Biochemist: Which surface of the target does this binder cover?

Structural biologist: A face made of helices, a strand near the C-terminus and neighbouring loops, on a DUF5615 domain-containing protein from Nitrospirota. The binder is a nanobody. The structures are models, and every effect on binding comes from calculation rather than measurement.

Biochemist: Here are the sequences, numbered straight along each chain, with no antibody numbering scheme.

Target: MRLYLDEHVPVSVAPALAAHGVDCLTTLQAHNLGLSDEDQLAFAAENGRAFVTFNRKDFISLARQWQDQGRSHAGLILSRELPVPELLRRFRRFLQRHQSDDLTNQVLWLTQ

Starting nanobody: DVQLVESGGGLVNPGGSLRLSCAASGRTSSIYLMGWFRQAPGKEREFVVAILGKLILKDAVSLEGRFTISRDNAKNTVYLQINSLRPEDTAVYYCASVVDNGPVAADDPSDYDYWGQGTLVTVSS

This is the structural model for those sequences.
């Protein structure tokens, strides 16, 4: 699974997921700090990466707009801001369920 | 104002299926988003799935492909098909709506304007 992590996702998440074979790219590593929400999602889509963010409201609106336009993304993974241990626990469960899934155009929440 | 009435809950065996209905009445043309939440005993109300236009917004883990949302616009009714039921699916299931278009966090109950009374689903252990 290949992910693109929003700048607000704690920096320790990427290496923790990499230990489980997840290819993580952060906004900082991509030199994309300061890009608009649409440009961030476009970058993730162009690179075949699911985008991970806490900014649920803006990205739900954007995902709706892209669907209306017939424009595709490689997956949108949404969460509340959480302590790193809980966030990793939810990611581990998510990976057990979705490791080999095609997330194209899906909008998914990390819950419990 | 919008009124929501859930139905279709009941007692089922593990592996069974139920279809829950949420009938909307009142100012239904103002409905922007329809969603399903559930609340197990002693737990917080949790997001299951919502429909926004053609976009389906869903929980990544608990669905496991077992929950399907659909809509019948002629009847102003949203359905939640629940398959392969497990004891952990036991909960009160709530339908909710957001009126007027605007930014929503579909998983945040405080963003929803109207709620149904809930329908109980019990899966025997």

Does the variant with D59Y, P103A, V104D and D111K gain or lose affinity?

Structural biologist: It loses a great deal of predicted affinity against the starting design, our current lead. There, binder D59 in CDR2 hydrogen-bonds to target T111, while CDR3's P103 and D111 meet target K57, the aspartate through a salt bridge. D111K would turn that attraction into repulsion, but the variant has no reliable pose, so this is inference.

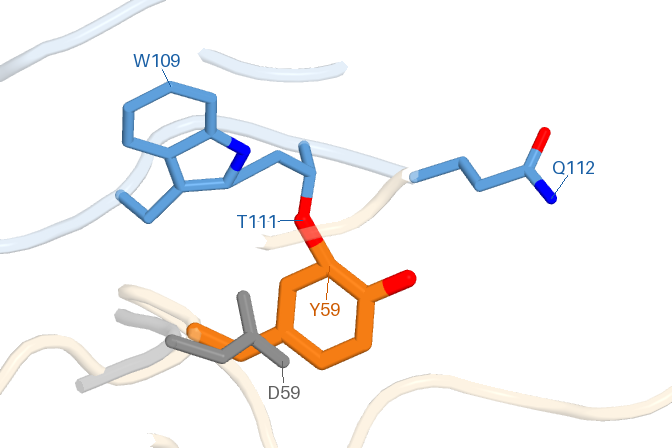
D59Y beside target W109, T111 and Q112, with the old side chain gray, the new one orange and target residues blue. The close-ups each come from a single predicted structure, whose polar contacts are dashed; the text goes by what most predictions agree on, which may be fewer bonds.

Biochemist: Tell me if Y32D, L55S and A105E compromise binding.

Structural biologist: Yes, predicted binding is badly compromised. Binder L55 in CDR2 rests on target A63, R64 and Q67, and A105 in CDR3 on target R56 and K57; Y32 in CDR1 only grazes target R64. Serine would give up leucine's nonpolar packing, though no convincing complex emerges to confirm that.

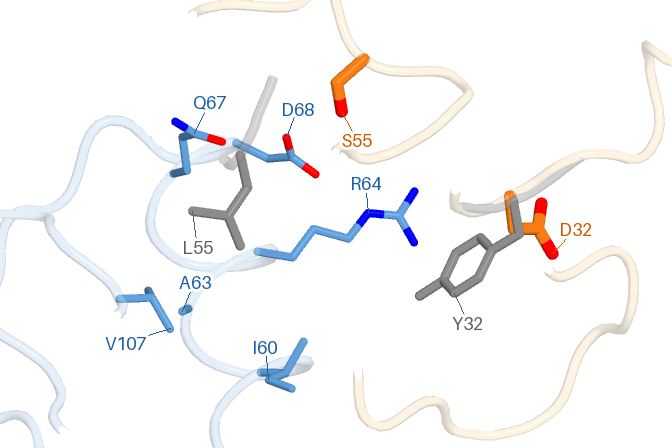
L55S and Y32D, laid onto the earlier design's pose, near target A63, R64 and Q67.

Biochemist: Before I order Y32N, L57Y, P103Y and A106Y, do they hurt binding?

Structural biologist: Yes, modelled binding suffers greatly, and the pose becomes uncertain. Binder L57 lies against V107 and W109 on the target's strand, and binder A106 also touches that tryptophan. Tyrosines at both positions may crowd it.

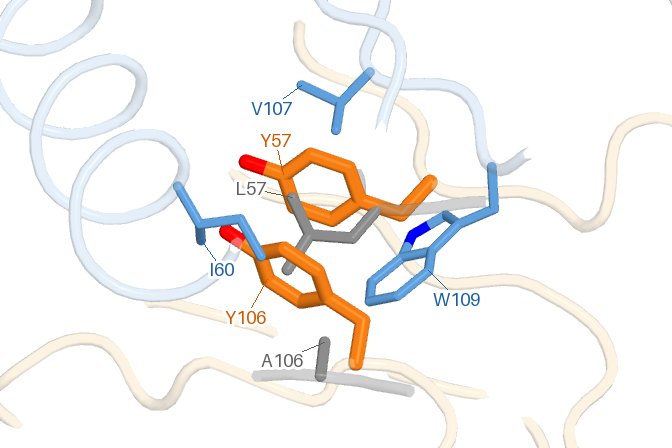
L57Y and A106Y with target I60, V107 and W109.

Biochemist: Is the Y32A, I56F, D59Q variant a stronger or weaker binder than the current lead?

Structural biologist: A much weaker one, by prediction. Binder Y32 and I56 hardly reach the target, while D59 has its hydrogen bond to target T111. With no dependable model of the variant, those contacts don't explain so large a drop.

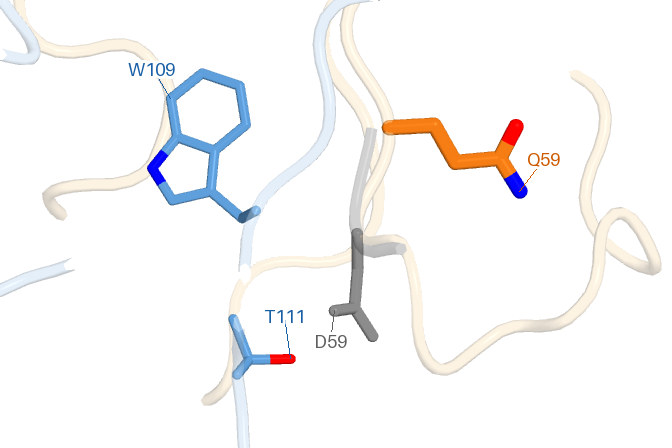
D59Q, laid onto the earlier design's pose, near target W109 and T111.

Biochemist: Sort L52Q, L55Y, D59G and D107Q, together, into stronger, weaker or no change.

Structural biologist: Far weaker in the calculation, with no settled pose. Binder D107 in CDR3 forms salt bridges with target R56 and R80 and hydrogen-bonds to target W109. Glutamine lacks the charge for those bridges. Both replaced leucines also lean on target R64, so there are several suspects.

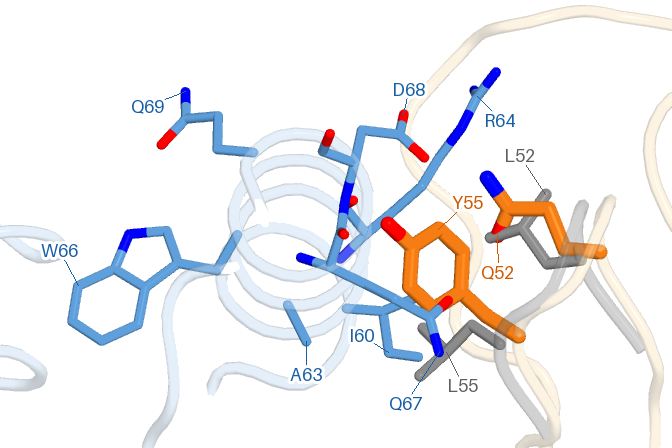
L55Y and L52Q, laid onto the earlier design's pose, near target A63, R64 and Q67.

Biochemist: Is it true that L55F, A105Q and D111E would leave binding unaffected?

Structural biologist: No, it is expected to drop sharply, and the nanobody can't be placed reliably. The charge that pairs binder position 111 with target K57 is kept, and position 55 stays hydrophobic. All three side chains grow, however, so fit against the target's helix may be the trouble.

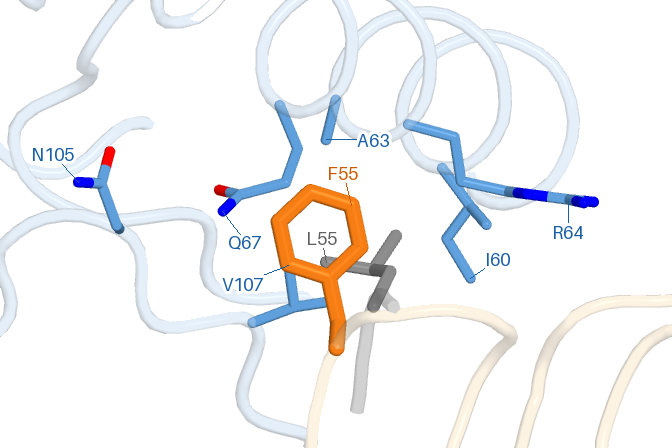
L55F with target I60, A63, R64 and Q67.

Biochemist: Do L52I, L57I, D100E and V104I gain or lose affinity?

Structural biologist: They gain a lot of predicted affinity, and this becomes the current lead. Binder I52 still rests on target R64. Binder I57 keeps target V107 and W109 and adds target I60, while I104 now sits against target K57, which valine only brushed. Binder E100, like the aspartate, makes no lasting contact.

Elsewhere, framework E64 gains a salt bridge to target R97, though some packing on target Q67 and L108 goes. The branched isoleucines may fit this surface more snugly, but no substitution is tested alone.

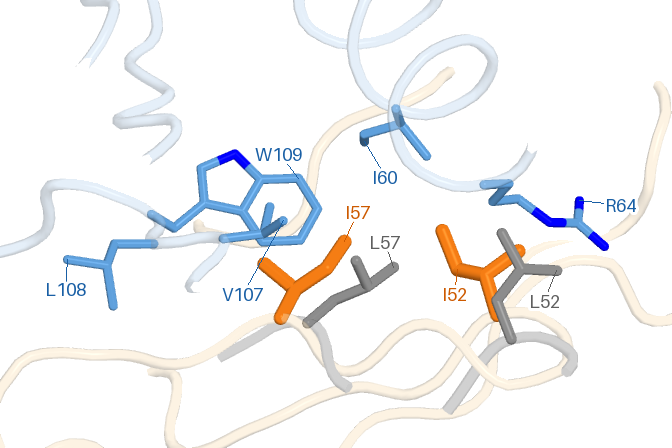
L57I and L52I with target I60, R64, V107 and W109.

Biochemist: Do I57L, I104V and D108E compromise binding?

Structural biologist: Yes, severely, in the prediction. Binder L57 touches the same residues as the isoleucine, and E108 even gains salt bridges to target R56 and R80. But V104 loosens its hold on target K57, and binder E64 loses its bridge to target R97. New charge pairs don't guarantee a better interface.

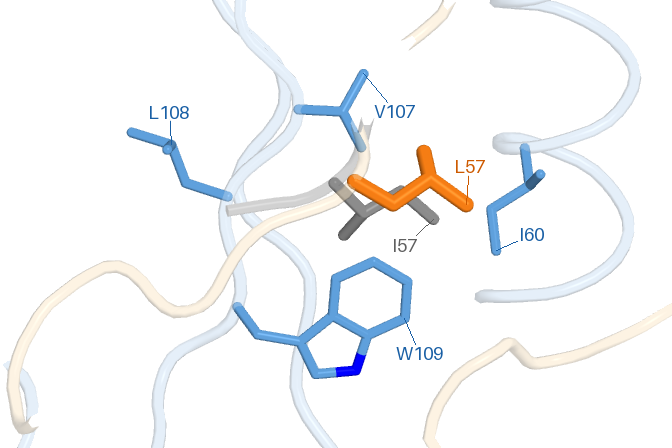
I57L with target I60, V107, L108 and W109.

Biochemist: Before I57T, A105L and A106I go on the order sheet, do they hurt?

Structural biologist: Yes, computed binding suffers heavily, leaving no trustworthy pose. Threonine would put a hydroxyl where binder I57 meets the hydrophobic patch of target I60, V107 and W109. The two enlarged CDR3 side chains might also jostle that tryptophan.

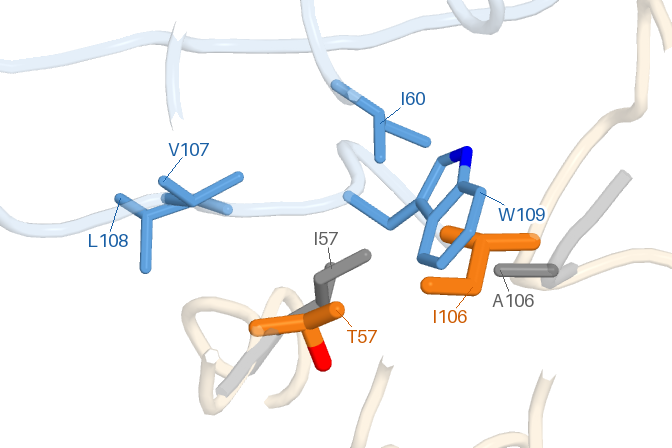
I57T and A106I, laid onto the earlier design's pose, near target I60, V107 and W109.

Biochemist: Which describes the I56W, I57L, K58Q variant, stronger or weaker than the current lead?

Structural biologist: Much weaker, as predicted, and its placement is unclear. Binder K58 hydrogen-bonds to target Q106 and pairs its backbone with target V107 and W109, like an added strand. Glutamine could keep the backbone bonds, but changing three consecutive side chains may disturb that alignment.

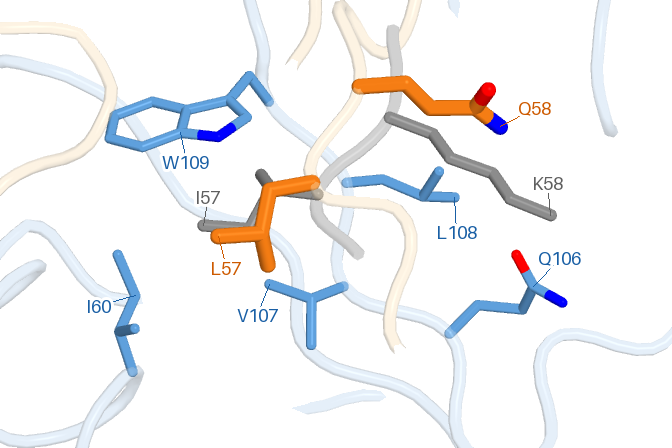
K58Q and I57L with target Q106, V107, L108 and W109.

Biochemist: Bin the I52L, L55P, I57V variant: stronger, weaker or unchanged?

Structural biologist: Far weaker, computationally, without a credible complex. Binder L55 covers target A63 and R64 and makes a backbone hydrogen bond to target Q67. Proline constrains the backbone and has no amide hydrogen, so it could distort CDR2. Valine at binder 57 would also cover less of the hydrophobic patch.

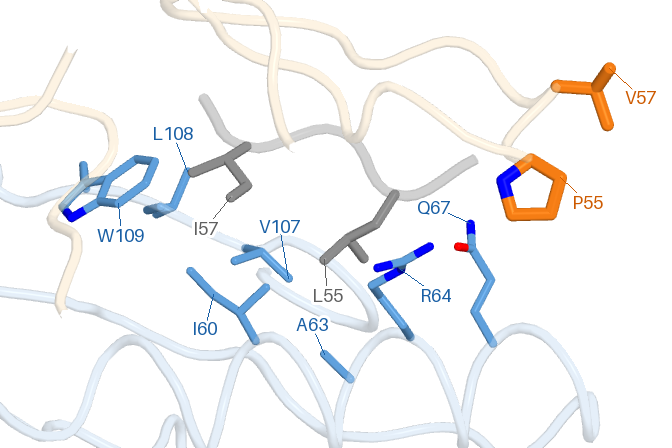
L55P and I57V, laid onto the earlier design's pose, near target A63, R64, Q67 and V107.

Biochemist: Would I52Y, K54N and D59Q leave binding unaffected?

Structural biologist: No, predicted binding falls steeply. Binder I52 lies on target R64, K54 skims target Q67, and D59 bonds to target T111. Tyrosine may be too bulky against the helix, but the variant's geometry is too uncertain to tell.

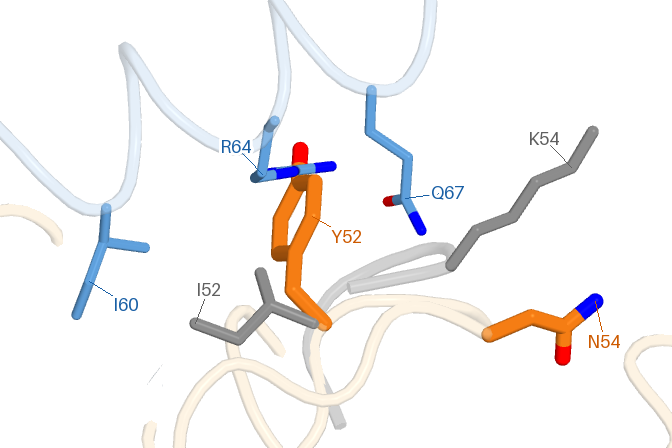
I52Y and K54N, laid onto the earlier design's pose, near target I60, R64 and Q67.

Biochemist: Does the K54R, I56W, D59N, A106V variant gain or lose affinity?

Structural biologist: It loses predicted affinity, plainly though not drastically. Binder R54 engages target Q67 and forms a salt bridge with target D68. Binder W56 remains peripheral, V106 still touches target W109, and N59 drops the hydrogen bond to target T111. That loss might contribute, but the contacts give no clear explanation.

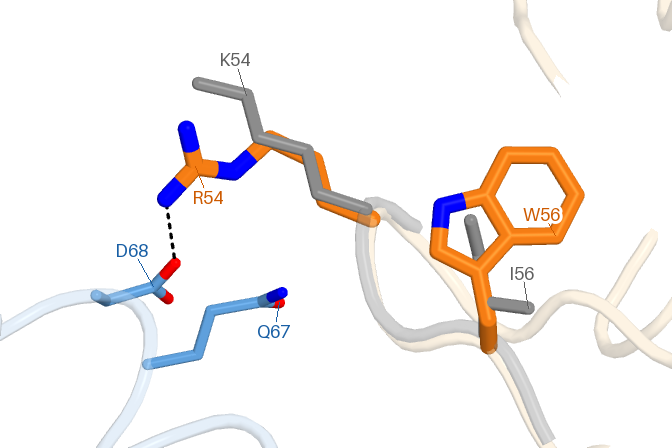
K54R and I56W with target Q67 and D68.

Biochemist: Tell me if G53A, D59G and A106L compromise binding.

Structural biologist: They don't; they are predicted to strengthen it, and the variant becomes the current lead. Binder L106 offers target W109 more nonpolar surface than alanine does, while A53, like the glycine, only grazes target R64. Binder G59 gives up the bond to target T111, so that bond is evidently dispensable here.

Binder I104 gains a backbone hydrogen bond to target R56, while binder I57 leaves target W109 and framework A60 loses a bond to target H98. Leucine on the tryptophan is a plausible source of the gain, but isn't isolated.

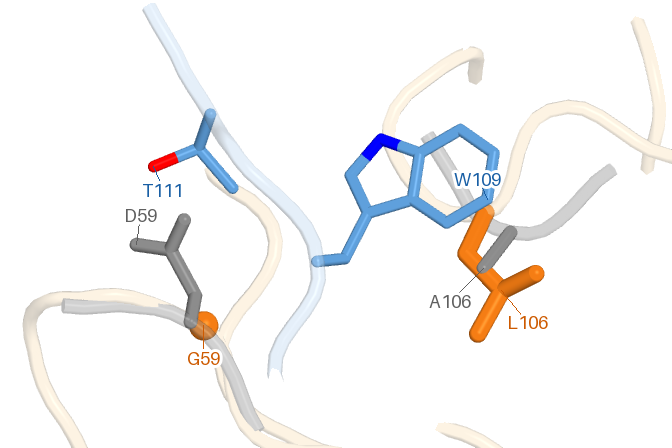
D59G and A106L with target W109 and T111.

Biochemist: Before I order L55D, G59V, L106V and D107I, do they hurt binding?

Structural biologist: Yes, expected binding suffers badly, with no reliable pose. In the current lead, binder L55 nestles among target I60, A63, R64 and V107, while binder D107 pairs with target R80 and R90. The variant puts charge in a largely nonpolar site and removes it from a charged one, which probably suits neither.

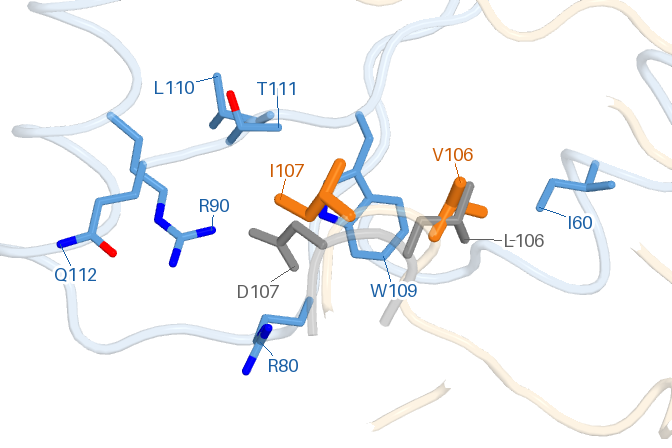
D107I and L106V, laid onto the earlier design's pose, near target R80, R90 and W109.

Biochemist: Do A53G, I104V and L106A make a stronger or weaker binder than the current lead?

Structural biologist: A far weaker predicted binder. Binder G53 stays marginal, A106 meets target W109 with a smaller side chain, and V104 loses the backbone bond to target R56, although binder F47 and I57 regain the tryptophan and binder A60 its bond to target H98. Glycine 59 is retained, so it isn't sufficient alone. Both variants that restore valine at binder 104 fare poorly, suggesting that isoleucine helps seat CDR3.

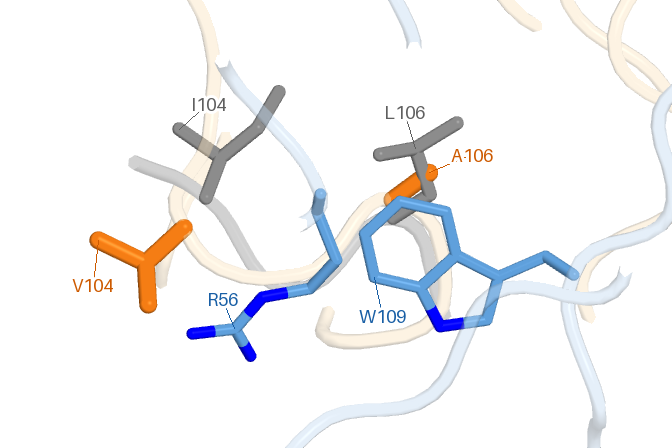
I104V and L106A with target R56 and W109.

Biochemist: Sort the I57G, N101D, L106R, D107S variant into stronger, weaker or no change.

Structural biologist: Much weaker by prediction, and no pose is convincing. Glycine removes the binder side chain covering target I60 and V107, while binder N101 is only a fringe contact. In CDR3, losing D107 and adding R106 swaps negative for positive charge near target R80 and R90, which probably repel it.

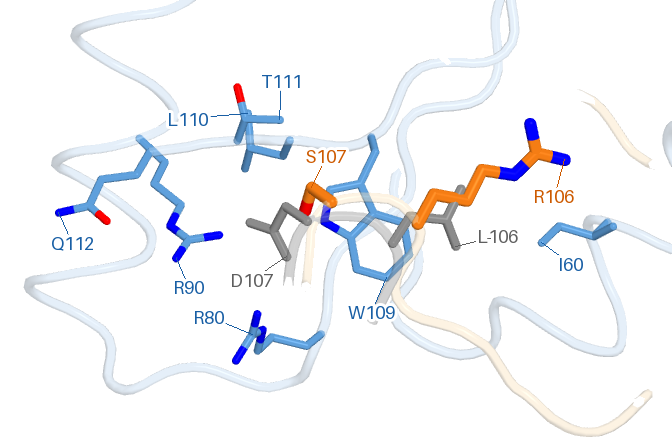
D107S and L106R, laid onto the earlier design's pose, near target R80, R90 and W109.

Biochemist: Which design comes out best overall?

Structural biologist: The one carrying L52I, G53A, L57I, D59G, D100E, V104I and A106L. Its modelled interface is well defined, and its predicted binding is far better than the starting design's.

Final nanobody: DVQLVESGGGLVNPGGSLRLSCAASGRTSSIYLMGWFRQAPGKEREFVVAIIAKLIIKGAVSLEGRFTISRDNAKNTVYLQINSLRPEDTAVYYCASVVENGPIALDDPSDYDYWGQGTLVTVSS

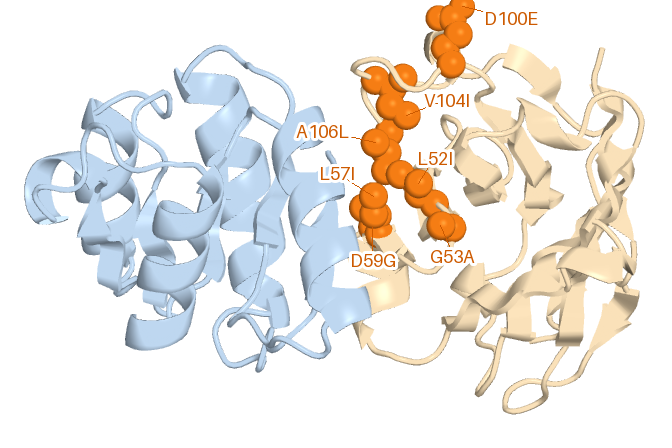
The whole final complex, target pale blue and binder pale orange, with side chains that differ from the start as orange spheres.

Biochemist: So what does this target want from a binder?

Structural biologist: The predictions favor aliphatic side chains in CDR2, with I52, L55 and I57 together covering target I60, A63, R64 and V107. Binder K58 pairs with the target's strand and bonds to its Q106. In CDR3, they favor I104 beside target R56, and A105 and L106 on target W109. Acids meet the target's arginines: binder D107 takes R80 and R90, D108 takes R80, and framework E64 takes R97. Framework L63 adds packing on target F94, H98 and L108.

The predictions discourage aromatic or polar replacements at binder 52, 55 and 57, proline at 55, and losing the charge at 107. Extra salt bridges at 54 or 108 don't rescue the variants carrying them. Since every variant combines substitutions, these preferences remain inferences.